# Mutations in a nanobody designed against an Rv0428c-like SH3 domain protein

The target is a histone acetyltransferase Rv0428c-like SH3 domain-containing protein from Micromonosporaceae.

Target sequence: MLGPQDVGHRVVVRRVVGVRDNRPLLTDALGTLTSITPTDLTIRTEAGQLTIARRSVVAAKRVPPPPQRRPGRG

Starting nanobody, numbered sequentially: QVQLQESGGGLVQAGESLRLSCAASGGTDSLDEMGWFRQAPGKEREFVASIFVRGGNTYAMDFVKGRFTISRDNSKNTLYLQMNSLKPEDTAVYYCAAEAFDLRTTGVPTFDYWGQGTQVTVSS

Predicted starting complex, target first:
Amino acid sequence: MLGPQDVGHRVVVRRVVGVRDNRPLLTDALGTLTSITPTDLTIRTEAGQLTIARRSVVAAKRVPPPPQRRPGRG
Amino acid sequence: QVQLQESGGGLVQAGESLRLSCAASGGTDSLDEMGWFRQAPGKEREFVASIFVRGGNTYAMDFVKGRFTISRDNSKNTLYLQMNSLKPEDTAVYYCAAEAFDLRTTGVPTFDYWGQGTQVTVSS
């Protein structure tokens, strides 16, 4: 899960936004973590700032760096 | 590659209990959610219950609430389904399933990994 050390990093946050047919309805938000408190986290997305209740979060991680170079013939 | 193996199925009488187990191995650090599905002969596979790996939040269909309990042992990467008060309509192959955290998912989760299934047969 995310902590203060993750502020300033690009992250993906998966949260429950509802229930459908007794199953969780999930959404992922991608952006830069700008703040984190015991109850909330805030990310800056392409669509703007999003504040997420931490109790709704089921998974979160830093986005892995893109491949900078791949093996090839030369 | 995550591998899932179910055990604990068998033949029981109505009203009895069974506990299903699912051992997960391979790249399990990325798992987000695990669950149980079942498929009776001639029917489509149906969701039974699921649990989120990190928070332990659970979801279950109404037809099993009060009778089945899903749980997970994090130290063994093992998922359980405790099935009490079994009925003949619970007869099915039970499948363990798991989903890894992906960068973008919206909606009801789909599961990427599946076990081979374990048969549960409940006679009246």
């Amino acid at each position: 899960m995310l902590g203060p050390q993750d502020v300033g990093h690009r992250v993906v946050v998966r949260r429950v936004v509802g229930v459908r047919d007794n199953r969780p309805l999930l959404t992922d938000a991608l952006g830069t973590l700008t703040s984190i408190t015991p109850t909330d986290l805030t990310i800056r997305t392409e669509a703007g700032q999003l504040t997420i209740a931490r109790r709704s979060v089921v998974a979160a991680k830093r986005v892995p760096p893109p491949p900078q170079r791949r093996p090839g013939r030369g | 590659q995550v591998q899932l193996q179910e055990s604990g199925g068998g033949l029981v009488q109505a009203g009895e209990s069974l506990r299903l187990s699912c051992a997960a191995s391979g790249g399990t650090d990325s798992l987000d959610e695990m669950g149980w599905f079942r498929q009776a002969p001639g029917k489509e596979r149906e969701f039974v219950a699921s649990i989120f790996v990190r928070g332990g939040n659970t979801y279950a269909m109404d037809f099993v609430k009060g009778r089945f309990t899903i749980s997970r042992d994090n130290s063994k990467n093992t998922l359980y389904l405790q099935m009490n008060s079994l009925k003949p309509e619970d007869t099915a192959v039970y499948y363990c399933a798991a989903e890894a955290f992906d960068l973008r998912t919206t909606g009801v989760p789909t599961f990427d990994y599946w076990g081979q299934g374990t048969q549960v047969t409940v006679s009246s």

All structures and outcomes here are computational predictions, untested by experiment.

## D102F/T105E/P109V/F111W

In the nanobody's CDR3, Asp102 hydrogen-bonds to target Arg14, Thr105 to Arg14 and Asp28, and Pro109 to Arg23, which Phe111 grazes. Pro109 also rests against target Pro24 and Leu26. The variant is predicted to destabilize the complex severely, so the starting design remains the baseline. No reliable binding mode emerges, perhaps because several loop anchors change together.

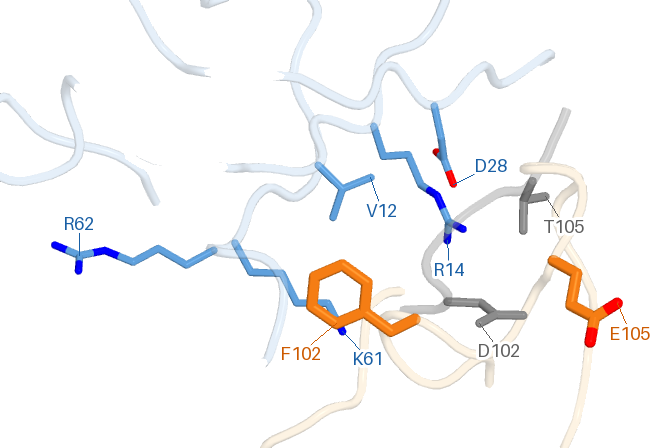
T105E and D102F overlaid on the earlier pose near target Arg14 and Asp28, with old side chains gray, new ones orange and target residues blue. Dashes in these pictures mark polar contacts in a single prediction; the text counts only contacts that most of the models share.

## E99I/L103F

Glu99 forms a salt bridge with target Arg14, and Leu103 touches target Val12 and Val63. Predicted stability falls, and both mutations are dropped. Phe103 shifts to target Val63 and Pro64, while Ile99 only brushes Arg14 and Arg23. The lost charge pairing may contribute, although binder Glu33 gains a salt bridge to Arg23.

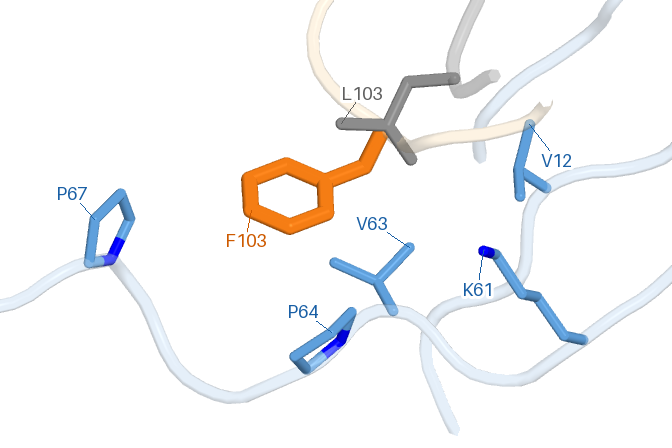
L103F beside target Val12, Val63 and Pro64.

## F52L/Y59N/F101K/V108A

Phe52 covers target Pro24, Leu26 and Val58; Tyr59 meets Arg23 and Pro24; Phe101 lies across Val12, Arg14 and Ala59 to Lys61; and Val108 touches Arg23. Strong destabilization is predicted, and the baseline stands. The variant cannot be placed reliably, plausibly because it loses so much aromatic surface and brings lysine to an already basic site.

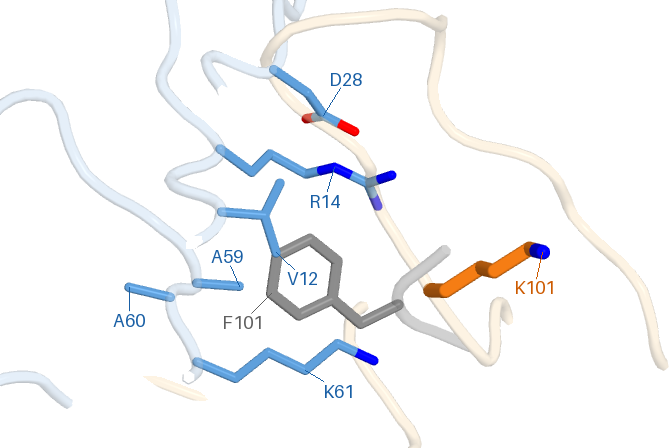
F101K overlaid on the earlier pose near target Val12, Arg14 and Lys61.

## G55N

Gly55 in CDR2 has no persistent target contact. Asparagine here is predicted to stabilize the complex and enters the baseline. It skims target Val57 and Val58, while binder Arg54 gains contact with target Ala59. Such modest additions suggest, without establishing, a better-seated loop.

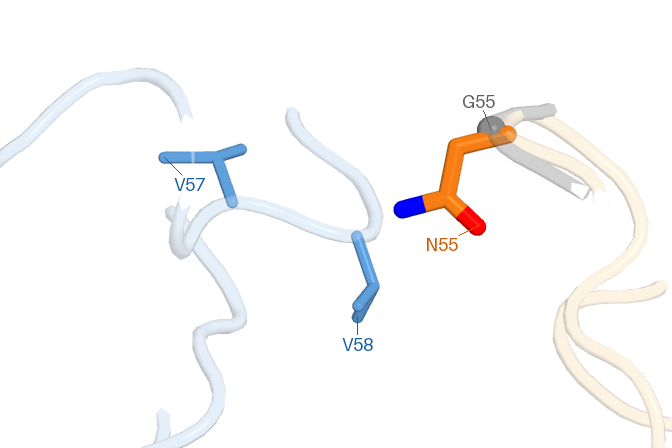
G55N beside target Val57 and Val58.

## D32H/R54I

Asp32 in CDR1 forms a salt bridge with target Arg14, and binder Arg54 leans on target Met1 and Ala59. Together the mutations are predicted to stabilize the complex, and both are carried forward. His32 hydrogen-bonds to Arg14 and lies against it and Ala59. Ile54 meets Met1 and Val58, and binder Phe52 now reaches target Val16. Better nonpolar packing probably outweighs the lost salt bridge, though the credit cannot be divided.

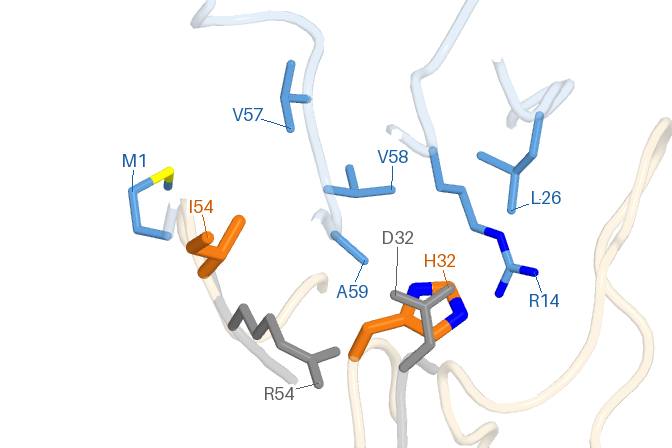
D32H and R54I among target Met1, Arg14, Val58 and Ala59.

## D102T/T105D

In this baseline, Asp102 grazes target Lys61, and Thr105 has a backbone hydrogen bond with target Asp28. The pair is predicted to destabilize the complex markedly and is not adopted. Thr102 gains a backbone hydrogen bond with Arg14, but Asp105 scarcely reaches Asp28, and binder Val108 and Pro109 lose contacts with Arg23. The loop may sit poorly, with two aspartates near each other.

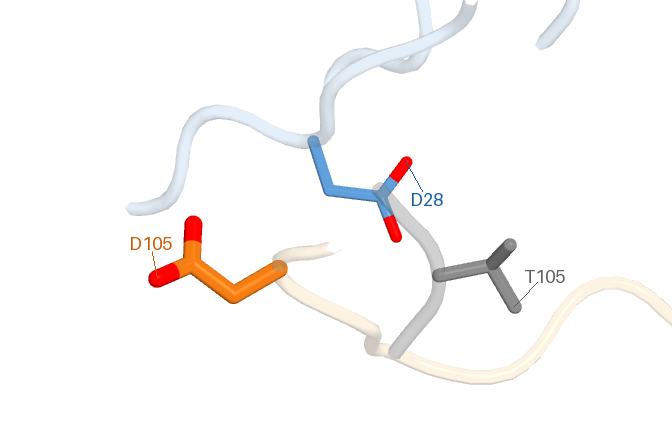
T105D near target Asp28, with the old binder overlaid on the new pose.

## P109G

Pro109 lies against target Pro24 and Leu26 and makes a backbone hydrogen bond with Arg23. Glycine leaves predicted stability essentially unchanged, and the baseline keeps proline. The hydrogen bond survives, while binder Val108 moves from Arg23 to Leu26, perhaps compensating for the missing ring.

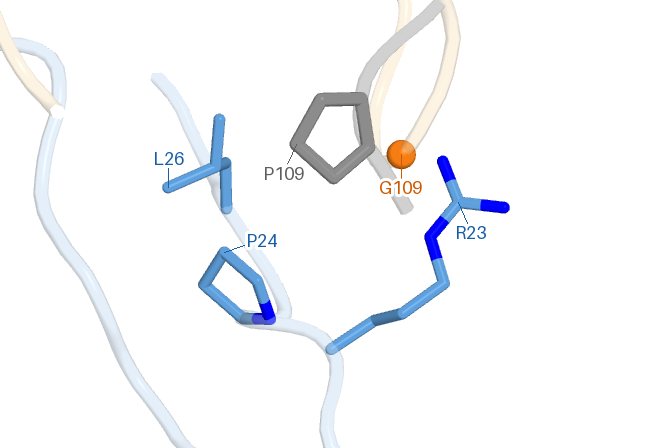
P109G beside target Arg23, Pro24 and Leu26.

## F52L/N55M/Y59S/T105R

Phe52 covers target Val16, Pro24, Leu26 and Val58, and Asn55 skims target Arg55, Val57 and Val58. Tyr59 rests on Pro24, and Thr105 bonds to Asp28. This variant is predicted to destabilize the complex greatly and is discarded. It has no dependable arrangement on the target, possibly because both CDR2 aromatic rings are gone.

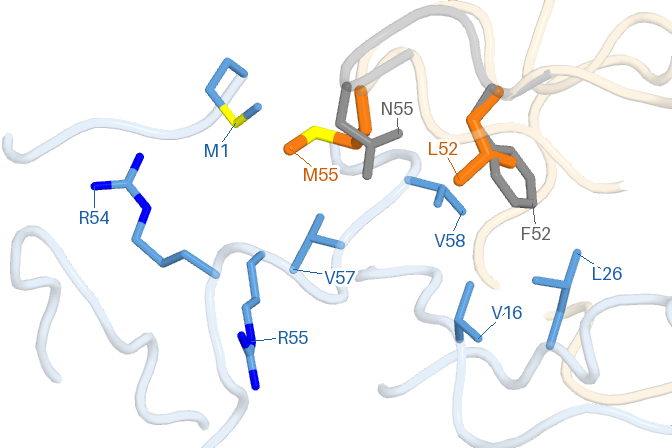
F52L and N55M overlaid on the earlier pose near target Val16, Leu26 and Val58.

## H32R/E33I/Y59L/G107S

His32 engages target Arg14 and Ala59, Glu33 brushes Pro24 and Leu26, Tyr59 contacts Pro24, and Gly107 pairs its backbone with that of Leu26. A large loss of stability is predicted, leaving the baseline intact. The binding mode becomes uncertain. Arg32 might repel target Arg14, but any of the mutations could contribute.

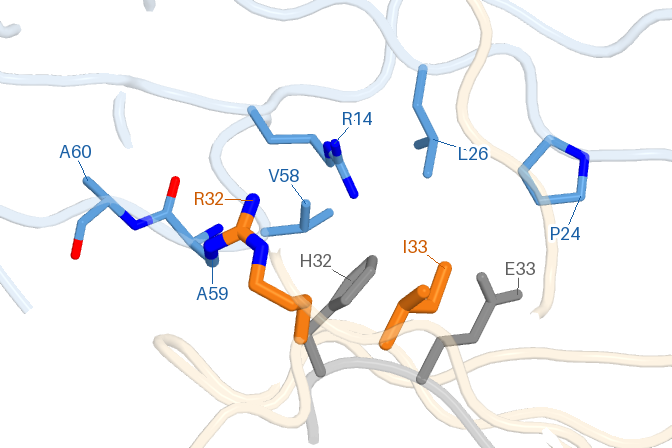
H32R and E33I near target Arg14, Pro24 and Leu26.

## I54F/Y59I/L103Q/T105Q

Ile54 touches target Met1 and Val58, Tyr59 touches Pro24, and Leu103 and Thr105 make backbone hydrogen bonds with Arg14 and Asp28, respectively. The combination is predicted to be heavily destabilizing and is set aside. With no trustworthy placement, contacts cannot explain the result, though Tyr59 is again among the residues replaced.

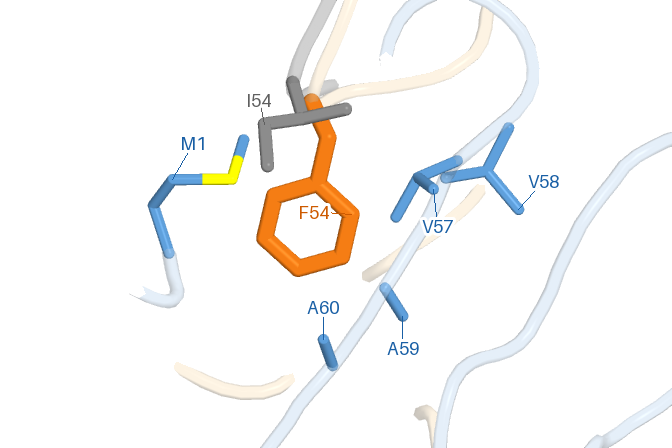
I54F overlaid on the earlier pose near target Met1 and Val58.

## Y59L/G107D

Tyr59 and Gly107 contact target Pro24 and Leu26, respectively. Changing both is predicted to destabilize the complex sharply, and neither mutation is kept. The nanobody finds no convincing position. Leucine may cover the proline poorly, or aspartate may hinder the close approach of the backbones.

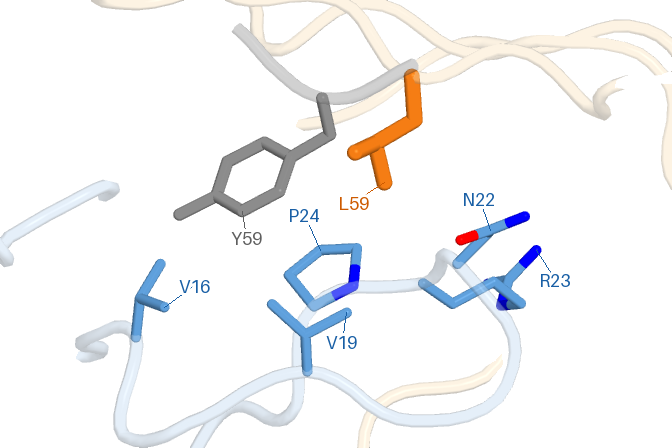
Y59L near target Asn22, Arg23 and Pro24.

## E33S/F101I

Glu33 lightly touches target Pro24 and Leu26. Phe101 spans target Val12, Arg14 and Ala59 to Lys61, with a backbone hydrogen bond to Lys61. Predicted stability drops steeply, so the baseline holds. No clear binding mode remains, and the broad footprint of Phe101 makes its loss the likelier cause.

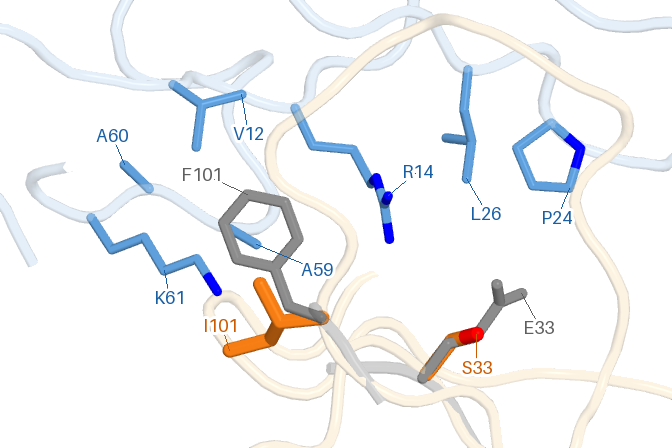
F101I and E33S overlaid on the earlier pose near target Val12, Arg14, Leu26 and Lys61.

## H32I/A100V/F101I/P109S

His32, Phe101 and, marginally, Ala100 all contact target Arg14, while Pro109 meets Arg23, Pro24 and Leu26. The variant is predicted to destabilize the complex substantially and is rejected. Val100 still only grazes Arg14, Ile32 retains packing without the hydrogen bond, Ile101 reaches only Ala59 and Lys61, and Ser109 only Leu26. Binder Asp102 also approaches the like-charged target Asp28. A looser hold on Arg14 probably contributes.

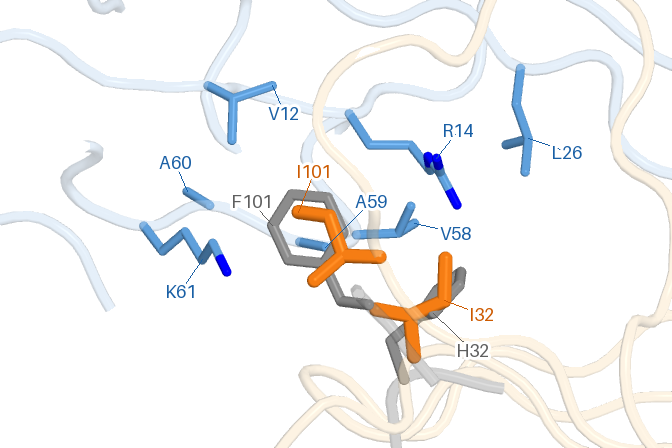
F101I and H32I around target Arg14, Ala59 and Lys61.

## Y59M

Here Tyr59, which rests against target Pro24, changes alone. Methionine is predicted to destabilize the complex drastically, so tyrosine stays. No credible placement survives, suggesting that a flexible hydrophobic chain cannot replace a flat ring against proline. Losing Tyr59 could therefore account for the earlier variants that replace it, whatever their other mutations do.

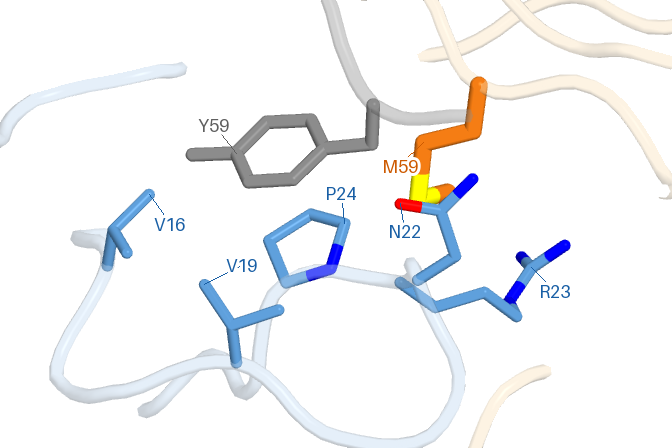
Y59M near target Val19, Arg23 and Pro24.

## D102T/T105D/P109S/T110N

Asp102 grazes target Lys61, Thr105 bonds to Asp28, Pro109 meets Arg23, Pro24 and Leu26, and Thr110 has no lasting contact. This set is predicted to stabilize the complex and becomes the baseline. Thr102 and Ser109 make backbone hydrogen bonds with Arg14 and Arg23, respectively; Asp105 skims Leu26, and Asn110 remains free. Binder Leu103 now meets Asp28, and binder Arg104 lies against Arg14 despite their like charges.

Because D102T/T105D alone is strongly unfavorable, P109S, T110N or both evidently change its effect. The loop may settle differently, preserving the Arg23 bond that the pair alone loses.

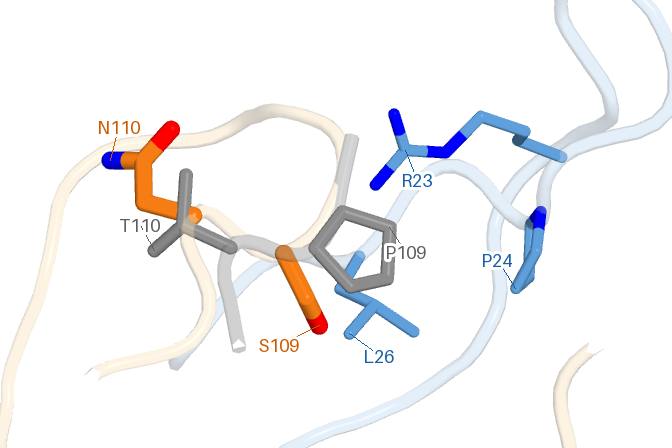
P109S and T110N near target Arg23, Pro24 and Leu26.

## Y59I/D105E/S109T/F111I

Tyr59 contacts target Pro24, Asp105 skims Leu26, and Ser109 bonds to Arg23, which Phe111 brushes. Severe destabilization is predicted, and the baseline is retained. The position of the nanobody is unresolved. Removing Tyr59 may suffice, so little can be inferred about the CDR3 mutations.

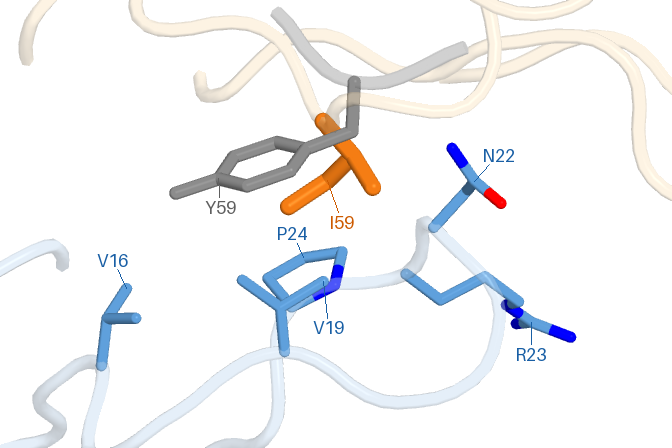
Y59I overlaid on the earlier pose near target Arg23 and Pro24.

## F52L/Y59P

Both aromatic residues touch target Pro24, and Phe52 extends to Val16, Leu26 and Val58. Their replacement is predicted to destabilize the complex profoundly and is not carried forward. No reliable arrangement is found. Besides removing an aromatic ring, proline could distort the nanobody's strand.

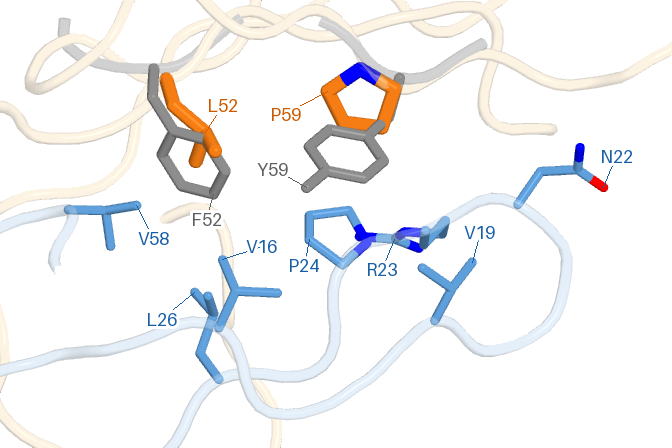
F52L and Y59P overlaid on the earlier pose near target Val16, Pro24 and Leu26.

## Y59V/F101W/G107K/S109D

Tyr59 rests on target Pro24, Phe101 spans the patch around Arg14 and Lys61, and Gly107 and Ser109 make backbone bonds with Leu26 and Arg23. Predicted stability declines greatly, and the baseline is unchanged. The binding mode is again indeterminate, and the loss of Tyr59 obscures whether tryptophan could fit at position 101.

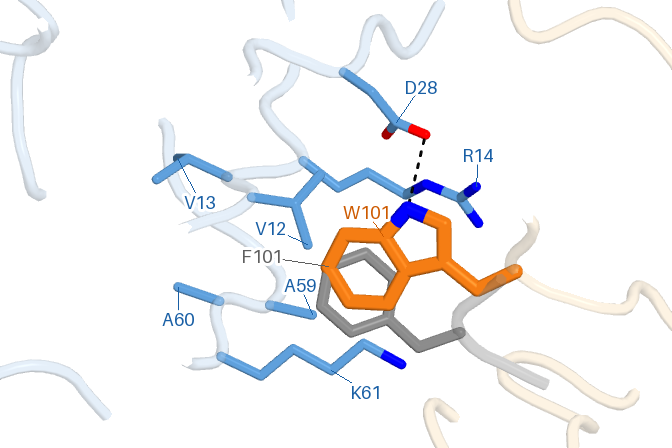
F101W among target Val12, Arg14 and Lys61.

## H32Q

His32 hydrogen-bonds to target Arg14 and lies against both it and Ala59. Glutamine is predicted to destabilize the complex, so histidine is kept. Gln32 still touches Arg14 but loses the hydrogen bond and the Ala59 contact, suggesting that the imidazole ring supplies both shape and polarity.

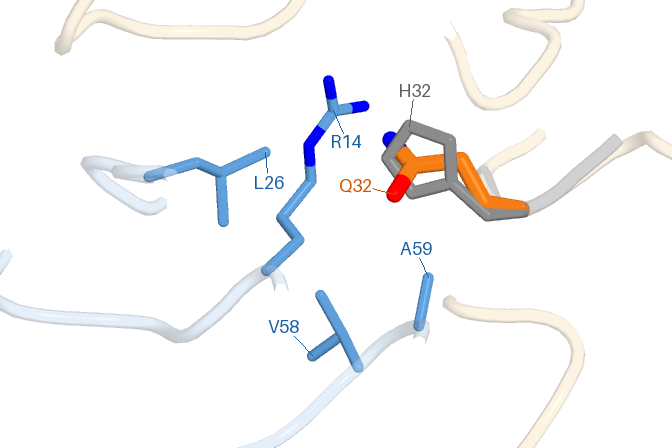
H32Q beside target Arg14 and Ala59.

## The final design and the target's preferences

The best design carries D32H/R54I/G55N/D102T/T105D/P109S/T110N and is predicted to form a far more stable complex than the starting nanobody, with a confidently modelled interface.

Final sequence: QVQLQESGGGLVQAGESLRLSCAASGGTDSLHEMGWFRQAPGKEREFVASIFVINGNTYAMDFVKGRFTISRDNSKNTLYLQMNSLKPEDTAVYYCAAEAFTLRDTGVSNFDYWGQGTQVTVSS

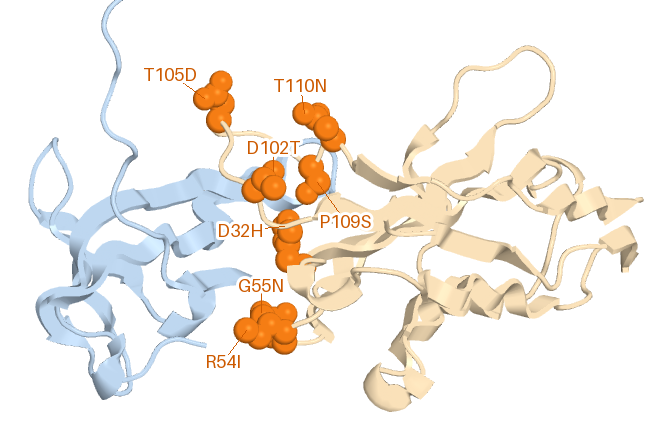
The final complex, with the target pale blue, the binder pale orange and side chains that differ from the start as orange spheres.

The predictions favor aromatic and hydrophobic cover for the target's nonpolar surfaces. Binder Tyr59 against target Pro24 has the clearest support. Phe52 over Val16, Pro24, Leu26 and Val58, and Phe101 between Val12 and Lys61, also appear important, although neither is mutated alone. Ile54 suits target Met1 and Val58, and asparagine is preferred to glycine at binder position 55.

Around target Arg14, the predictions favor a ring that also hydrogen-bonds, His32, alongside the acidic Glu99. CDR3 relies heavily on backbone bonds, from Thr102, Arg104, Gly107 and Ser109 to target Arg14, Asp28, Leu26 and Arg23, respectively, while Thr106 bonds to target Thr27. Framework Phe47 meets target Arg23, and binder Ala60 to Asp62 hold target Asn22.

The predictions argue against replacing Tyr59, shrinking the other aromatic contacts, putting glutamine at position 32, or introducing D102T/T105D without the accompanying P109S/T110N.